Researcher: The target is antibiotic biosynthesis monooxygenase from Peptoniphilus: MKFFTRKILTKENYNKALELLKELRDKSRLEQGCIYYDLYSDVDSPYTIIINEEWENLEFQQKHTQSEHFKRIVPLVAELVKEKSPLIRFDELKEIK

The starting antibody Fv, numbered sequentially along each chain, is: VH: QVQLVQSGAEVKKPGSSVKVSCKASGGTSSNYIISWVRQAPGQGLEWMGWINFGDGITNYAQKFQGRVIITADESSNTAYMELNSLKSEDTAVYYCAKKDYDFDPDTGDGITFALKIWGQGTMVTVSS VL: DIVLTQTPLSLPVSLGDQASISCRSSQSVQYSAGNTYLHWYLQKPGQSPKLLIYKLSNRASGVPDRFSGSGSGTDFTLKISRVEAEDLGVYFCSQDYQSSSKTFGAGTKLELK

Predicted starting complex, target first:
């Protein structure tokens, strides 16, 4: 199960959110069923952090949402974002030529 | 059950500072946000800022940037709001309030609930 | 900042009446269906505000079902199906759509005729 989302921040809140998201990433990577959990910058949108994650199945992703680090960090980051963005679930990315 | 108890009323002179306390009972100090909101006589409510107890991260309303300092003492479960360079228009009731959080499984975001638990308010009067 | 305009500012009622309070935002506070960041509070005389409705239509714990919230986009309504004496006071709408802009309406006083 693959997911991505964007965290769109202000200049003032970017470093605060980045520190929290690095902790979320590092702890999420240690969870059973985590295939990857990665952070990216957005070249066209300064102060945006992209989260790209994959879990072996939906059960492991649901367990992830019950973890201490998720329950602490995700709501706090939600208070720091400038704009809300969806969590997008997808099966496979295909290249369009 | 979480309760928020604030310090008593204060009378201050212009140019001075005030520090209002907000003690939480029944909760942990490491997983919640305390917001500060004021209500001037005859005016609406104004959000001033918040602090997260766990790491001390703050966010201030732009109107109060540079004049407000919000702090927390985890050992006593107490948040503080200090407002500097007081003016007569700062006369208001100052409230602390706790937000409630949940997770939205459809969006994958933390759901921010409104201010669920409020302190009793602290009247601050600024007069010359 | 997102400005919330409440109407009416004063709403005289008799006990048992239906009451309706409007809140209009200067811009959308709706992220998606089911995710509208508009809330309602009641402040009784001499008391702190109390949460009634969060995220458009969800009643807070202990709030009677005679209270309901509705609306979309920029236009929102709080309804009380049968006003009781304990419902008298000032009603505020509030939004927390943006992290830097958390604002309140000016209030609607629900009072006896």
């Amino acid at each position: 199960m693959k997911f991505f989302t964007r965290k769109i921040l202000t200049k003032e809140n970017y470093n605060k959110a980045l520190e929290l998201l690095k902790e979320l990433r590092d702890k999420s990577r240690l969870e059973q069923g985590c295939i990857y959990y990665d952070l990216y910058s957005d070249v066209d949108s300064p102060y945006t952090i992209i989260i790209n994650e994959e879990w072996e199945n939906l059960e492991f992703q649901q367990k992830h949402t019950q973890s201490e680090h998720f329950k602490r960090i995700v709501p706090l980051v939600a208070e720091l974002v400038k704009e809300k963005s969806p969590l997008i679930r997808f099966d496979e990315l295909k290249e369009i030529k | 059950q979480v309760q928020l108890v604030q310090s008593g009323a204060e009378v201050k002179k212009p140019g001075s500072s005030v520090k209002v306390s907000c003690k939480a009972s029944g909760g942990t100090s490491s997983n919640y946000i305390i917001s500060w909101v004021r209500q001037a006589p005859g005016q609406g409510l104004e959000w001033m800022g918040w602090i997260n107890f766990g790491d001390g991260i703050t966010n201030y309303a732009q109107k109060f940037q540079g004049r407000v300092i919000i702090t927390a003492d985890e050992s006593s479960n107490t948040a503080y709001m200090e407002l500097n360079s007081l003016k007569s228009e700062d006369t208001a009731v100052y409230y602390c309030a706790k937000k409630d959080y949940d997770f939205d499984p459809d969006t994958g975001d933390g759901i921010t609930f409104a201010l669920k638990i409020w302190g009793q308010g602290t009247m601050v009067t600024v007069s010359s | 900042d997102i400005v919330l305009t409440q109407t009416p500012l004063s709403l005289p009622v008799s006990l048992g009446d239906q009451a309706s309070i409007s809140c209009r935002s200067s811009q959308s506070v709706q992220y998606s269906a089911g995710n509208t960041y508009l809330h309602w509070y009641l402040q009784k005389p001499g008391q702190s505000p109390k949460l009634l409705i969060y995220k458009l239509s969800n009643r807070a714990s202990g709030v009677p079902d005679r209270f309901s919230g509705s609306g979309s986009g920029t236009d929102f309504t709080l309804k009380i199906s049968r006003v009781e004496a304990e419902d008298l006071g000032v009603y505020f709408c509030s939004q927390d759509y943006q992290s830097s802009s958390k604002t309140f309406g000016a209030g609607t006083k629900l009072e006896l005729k």

Modeller: Every structure and binding outcome here is predicted rather than measured.

Researcher: Is heavy-chain W50Y/D55H likely to make the binder stickier?

Modeller: No, likely less sticky. Heavy-chain Trp50 rests against target Leu76, Glu79 and Leu80, while Asp55 grazes target Leu20 and Leu76. The variant cannot be placed reliably, so its contacts are unknown. A smaller ring may cover the leucines less well, but either replacement could be responsible.

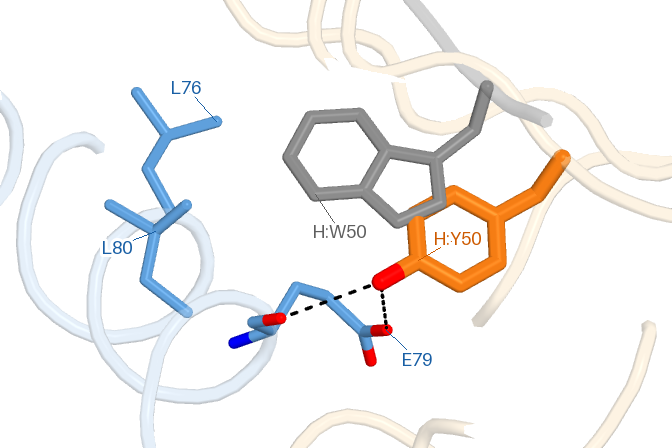
Heavy-chain W50Y beside target Leu76, Glu79 and Leu80, with the old side chain gray, the new one orange and target residues blue. Each close-up shows one of several predicted models, with close polar atoms joined by dashes; the text counts only contacts that most of the models share.

Researcher: Is light-chain Y37F likely to hurt the interaction?

Modeller: No, it probably stays about the same. Either ring lies against target Lys84, suggesting that the hydroxyl adds little. The parent sequence keeps its tyrosine.

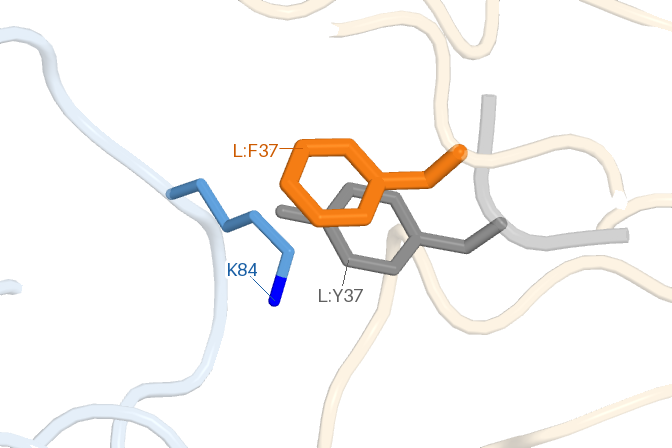
Light-chain Y37F beside target Lys84.

Researcher: Is binding preserved, improved or reduced following heavy-chain D55Y?

Modeller: Greatly improved, in the prediction. Where aspartate hardly reached the surface, tyrosine lies against target Leu20, Arg72 and Leu76 and hydrogen-bonds to Glu23 and Arg72. A ring with a polar tip seems to suit this hydrophobic patch with charged edges. D55Y enters the parent sequence.

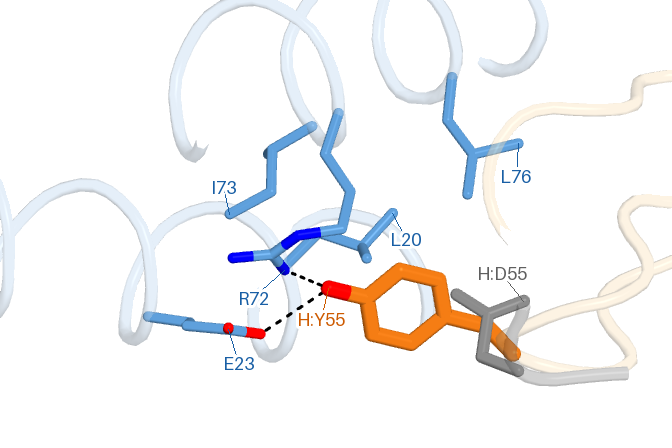
Heavy-chain D55Y among target Leu20, Glu23, Arg72 and Leu76.

Researcher: Is heavy-chain T107G with light-chain Y31D expected to increase affinity?

Modeller: Yes, an increase is expected, and both carry forward. Heavy-chain Gly107 gives up a faint contact with target Leu87, but neighbouring Gly108 gains a backbone hydrogen bond there, perhaps through added flexibility. Light-chain Asp31 keeps only target Pro86, dropping Lys84 and Ser85, while light-chain Ala33 and Tyr97 gain packing. This step cannot divide the credit.

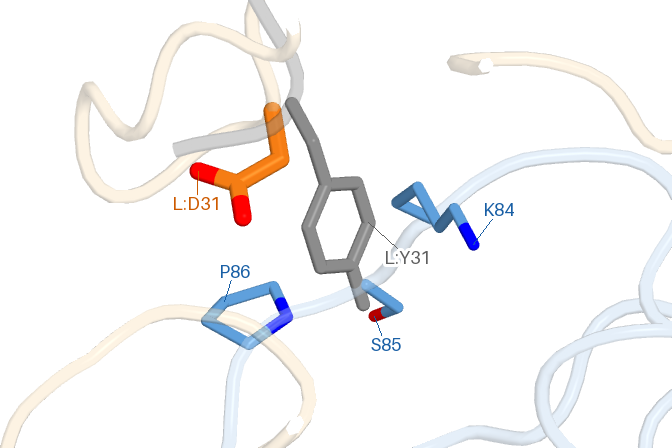
Light-chain Y31D near target Lys84, Ser85 and Pro86, with the old binder laid onto the new pose.

Researcher: So if I introduce heavy-chain G107T with light-chain Y37F, does binding go down?

Modeller: Yes, predicted binding drops. Light-chain Phe37 still meets target Lys84, but heavy-chain Gly108 loses its bond to target Leu87, which the restored threonine only brushes. Y37F alone was neutral earlier, so the threonine is the likelier cause.

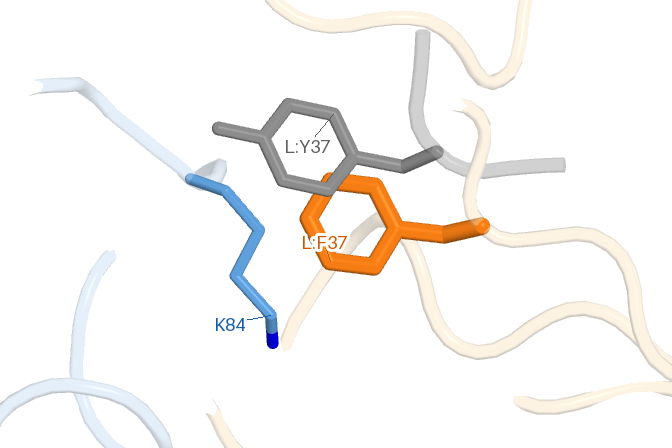
Light-chain Y37F next to target Lys84.

Researcher: Is light-chain S99Y likely to make the binder stickier?

Modeller: No, likely far less sticky. Serine hydrogen-bonds to the backbone of target Val81. Tyrosine trades that for target Asn13, Glu79 and Leu80, and contacts with target Glu83, Pro86 and Leu87 are lost elsewhere. Its bulk may unseat the surrounding loops.

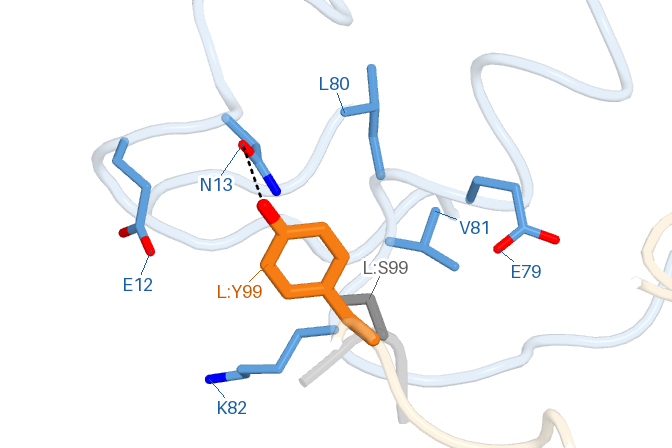
Light-chain S99Y among target Asn13, Glu79, Leu80 and Val81.

Researcher: Would heavy-chain Y55L with light-chain Y37Q hurt the interaction?

Modeller: Yes, it is predicted to hurt badly. No dependable pose emerges, so the explanation is tentative. Leucine cannot make the tyrosine's hydrogen bonds to target Glu23 and Arg72, and glutamine removes the ring beside target Lys84.

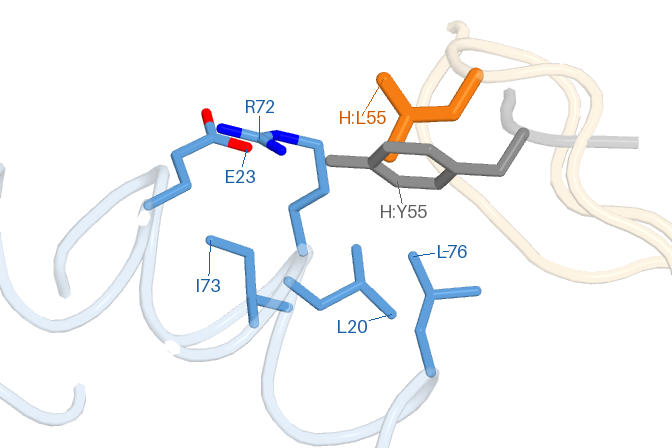
Heavy-chain Y55L with target Leu20, Glu23, Arg72 and Leu76.

Researcher: Does light-chain Y97D preserve, improve or reduce binding?

Modeller: It reduces modelled binding. Tyrosine leans on target Glu83 and Lys84, whereas aspartate only skims them and Lys82. The nearby lysines apparently cannot compensate for the lost ring, and target Glu83 may repel the new charge.

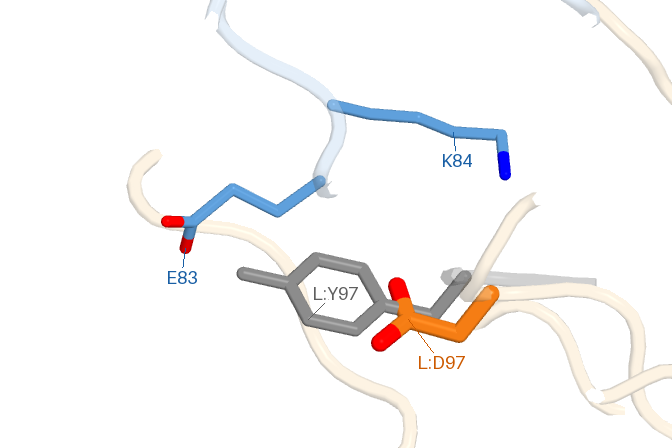
Light-chain Y97D beside target Glu83 and Lys84.

Researcher: Should I expect higher affinity from heavy-chain I33H/D109A?

Modeller: No, a large decrease is expected. Heavy-chain Ile33 covers target Pro75 and Leu76, while histidine instead hydrogen-bonds to target Glu79. Alanine replaces a loosely engaged aspartate and meets target Pro86. The binder shifts, pulling heavy-chain Trp50 off both its target leucines and breaking the bond from heavy-chain Tyr55 to target Glu23. Those losses probably outweigh the gains.

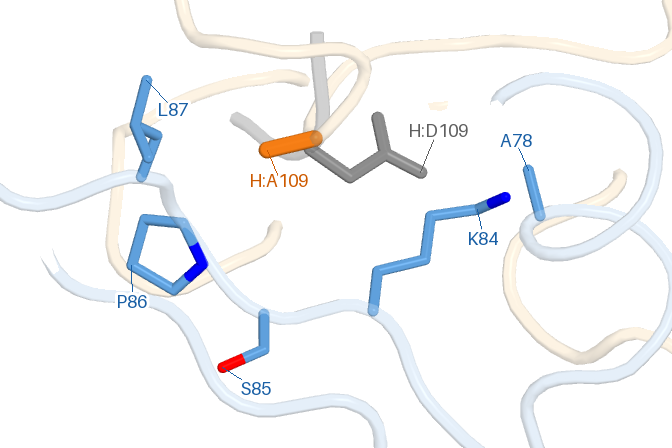
Heavy-chain D109A near target Ala78, Lys84, Ser85 and Pro86.

Researcher: With heavy-chain D109E and light-chain S99I, does binding go down?

Modeller: Yes, it drops sharply in the prediction, leaving no trustworthy pose. Isoleucine lacks the hydroxyl with which serine can bond to target Val81, and glutamate lengthens a side chain that made only glancing contacts. Either could matter.

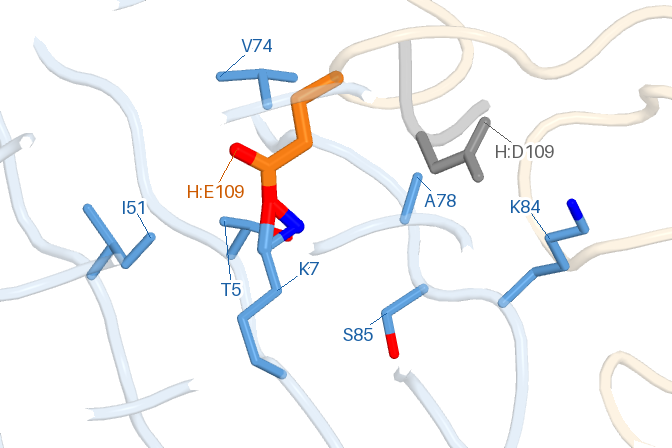
Heavy-chain D109E with target Lys7, Ala78, Lys84 and Ser85.

Researcher: Is light-chain S99T/K102Y likely to make the binder stickier?

Modeller: No, likely less sticky. Threonine keeps the bond to target Val81, but tyrosine turns the lysine's salt bridge with target Glu79 into a hydrogen bond. Heavy-chain Gly108 also loses its bond to target Leu87. The missing charge pair is a plausible cause, though it is not isolated.

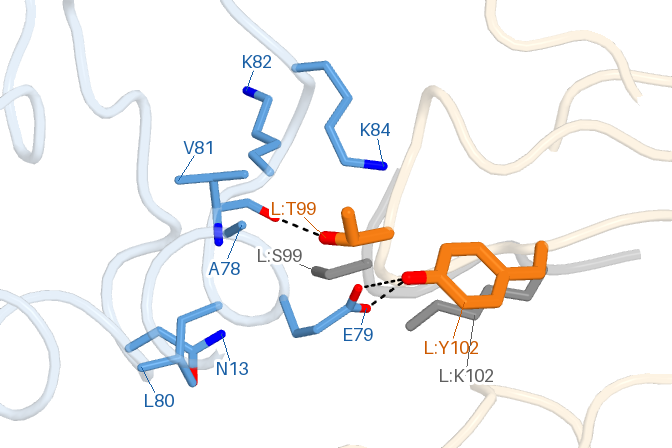
Light-chain S99T/K102Y around target Glu79, Val81 and Lys84.

Researcher: Is heavy-chain I33M with light-chain D31S likely to hurt?

Modeller: Yes, it likely weakens the interaction. Methionine keeps target Leu76 but exchanges Pro75 for Glu79. Serine touches target Lys84 instead of Pro86, and light-chain Tyr97 slips off target Glu83. The two prolines may be better packing partners than the charged residues.

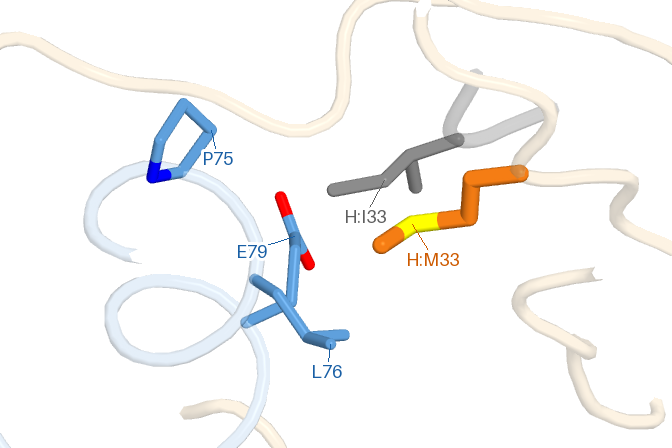
Heavy-chain I33M beside target Pro75, Leu76 and Glu79.

Researcher: Is binding preserved, improved or reduced by heavy-chain D109E alone?

Modeller: Reduced, by prediction. Glutamate reaches target Lys7 for a salt bridge, but heavy-chain Gly108 loses its backbone bond to target Leu87, apparently a poor trade. The steeper fall when it was paired with light-chain S99I suggests that isoleucine added harm.

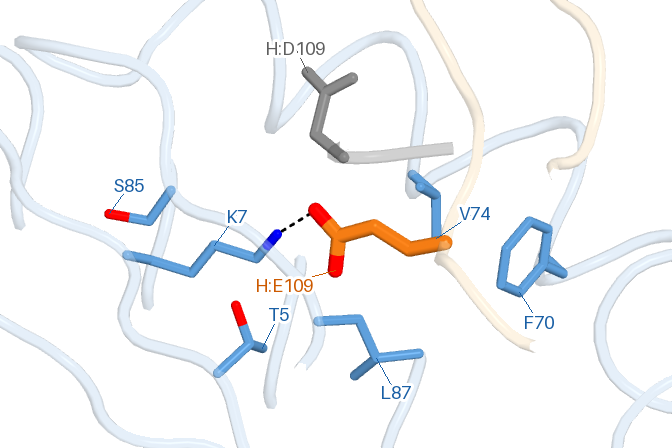
Heavy-chain D109E near target Lys7, Ser85 and Leu87, with the old binder laid onto the new pose.

Researcher: Is heavy-chain W50N/G108M expected to raise affinity?

Modeller: No, a steep decrease is expected. Asparagine hydrogen-bonds to target Glu79 but gives up tryptophan's packing on Leu76 and Leu80. Methionine touches target Leu87 without glycine's backbone bond. The binder shifts, and heavy-chain Lys99 loses its salt bridge to target Glu79. Either replacement may remove an anchor.

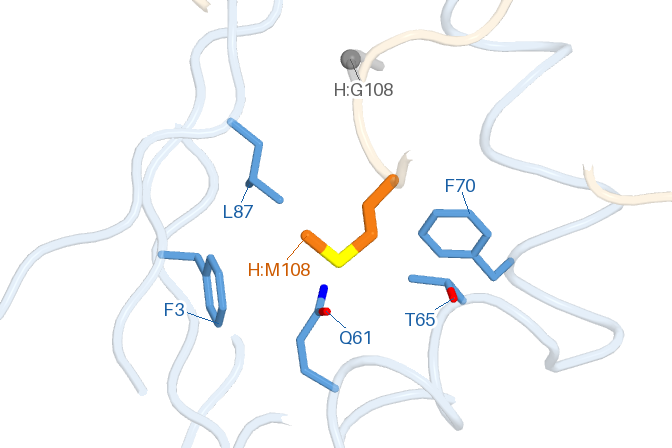
Heavy-chain G108M near target Thr65, Phe70 and Leu87, with the old binder laid onto the new pose.

Researcher: If I introduce heavy-chain I111M with light-chain S100P, does binding go down?

Modeller: No, predicted binding goes up, and both join the parent sequence. Isoleucine touched target Ala78, whereas the longer, flexible methionine reaches the hydrophobic target residues Phe70, Val74 and Pro75. Heavy-chain Thr58 and Asn59 gain hydrogen bonds to target Lys16 and Asn13, although the backbone bond to target Leu87 disappears. Proline makes no lasting contact but could help by stiffening its loop.

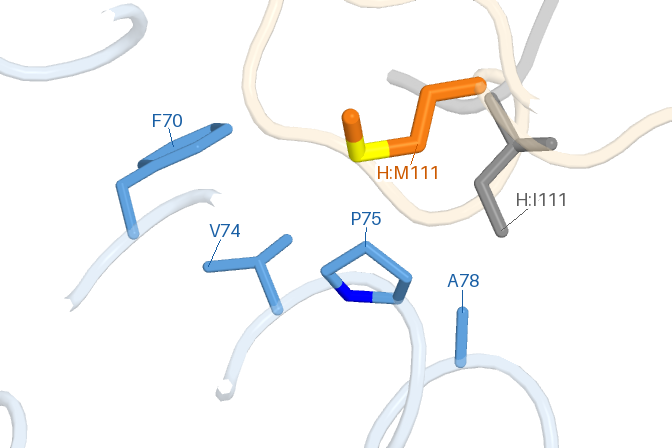
Heavy-chain I111M among target Phe70, Val74, Pro75 and Ala78.

Researcher: Would heavy-chain D106S with light-chain D31Y make the binder stickier?

Modeller: No, likely less sticky. Serine, like aspartate, only grazes target Gln61 and Leu87. Tyrosine regains target Lys84 and Ser85, but light-chain Ala33 leaves target Pro86, and light-chain Tyr97 loses a hydrogen bond to target Glu83. The ring may gain contacts at its neighbours' expense, though the serine could also contribute.

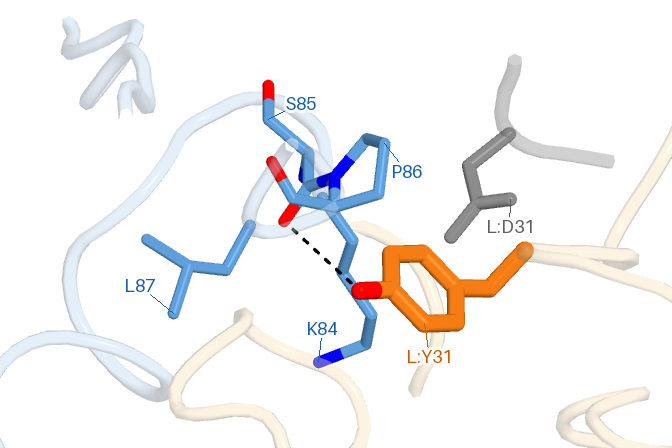
Light-chain D31Y beside target Lys84, Ser85 and Pro86.

Researcher: Is heavy-chain D109G/F113N likely to hurt the interaction?

Modeller: No, it is predicted to help, and both are kept. Phenylalanine had no stable contact, while asparagine hydrogen-bonds to the backbone of target Ala78 and rests against Glu79. Glycine merely brushes target Leu87, surrendering the aspartate's packing, its salt bridge to target Lys7 and its bonds to target Ser85 in this parent sequence. Heavy-chain Lys99 gains a bond to the backbone of target Pro75. The loop may settle better, but the contacts only partly explain the gain.

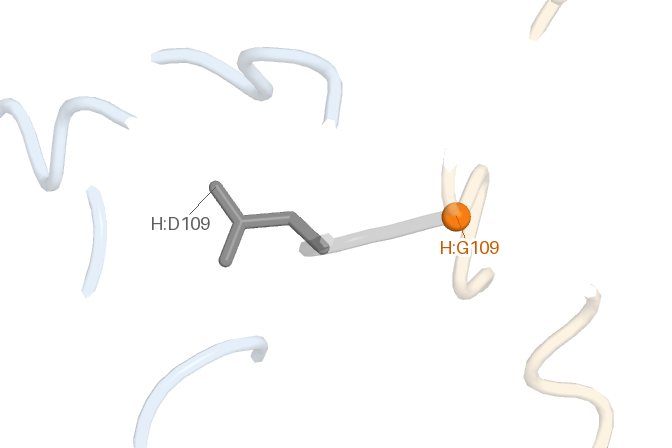
Heavy-chain D109G, with the old binder laid onto the new pose and no target residue near enough to draw.

Researcher: Which design is best overall?

Modeller: The one carrying heavy-chain D55Y/T107G/D109G/I111M/F113N and light-chain Y31D/S100P, predicted to bind far better than the start: VH: QVQLVQSGAEVKKPGSSVKVSCKASGGTSSNYIISWVRQAPGQGLEWMGWINFGYGITNYAQKFQGRVIITADESSNTAYMELNSLKSEDTAVYYCAKKDYDFDPDGGGGMTNALKIWGQGTMVTVSS VL: DIVLTQTPLSLPVSLGDQASISCRSSQSVQDSAGNTYLHWYLQKPGQSPKLLIYKLSNRASGVPDRFSGSGSGTDFTLKISRVEAEDLGVYFCSQDYQSPSKTFGAGTKLELK

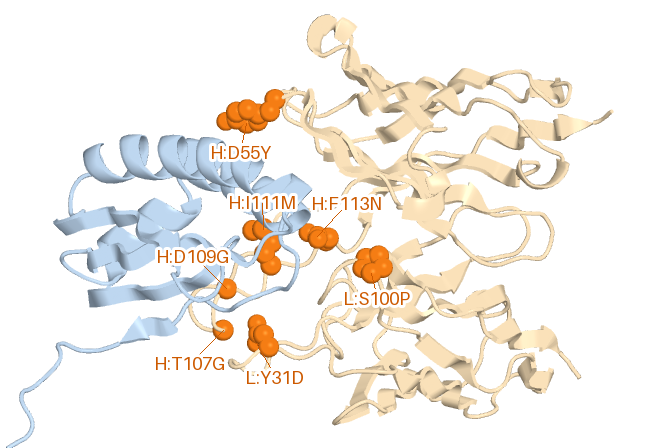
The final complex, with the target pale blue, the binder pale orange and side chains differing from the start as orange spheres.

Researcher: What does this target want from a binder?

Modeller: The predictions favor hydrophobic cover around target Leu20, Pro75, Leu76 and Leu80, supplied by heavy-chain Ile33, Trp50, Met111 and Tyr55. That tyrosine, which also bonds to the charged rim, is the only gain traced to a single replacement. They also favor positive partners for target Glu79, namely heavy-chain Lys99 and light-chain Lys102, and rings at light-chain positions 37 and 97 against target Lys84.

The target's exposed backbone appears to suit small or polar partners: light-chain Ser99 and heavy-chain Asn113 and Gly108, the last flanked by glycines. The predictions argue against shrinking the aromatic anchors, adding bulk at light-chain position 99, or gaining one attractive contact at the cost of the surrounding fit, though much of that evidence comes from paired replacements.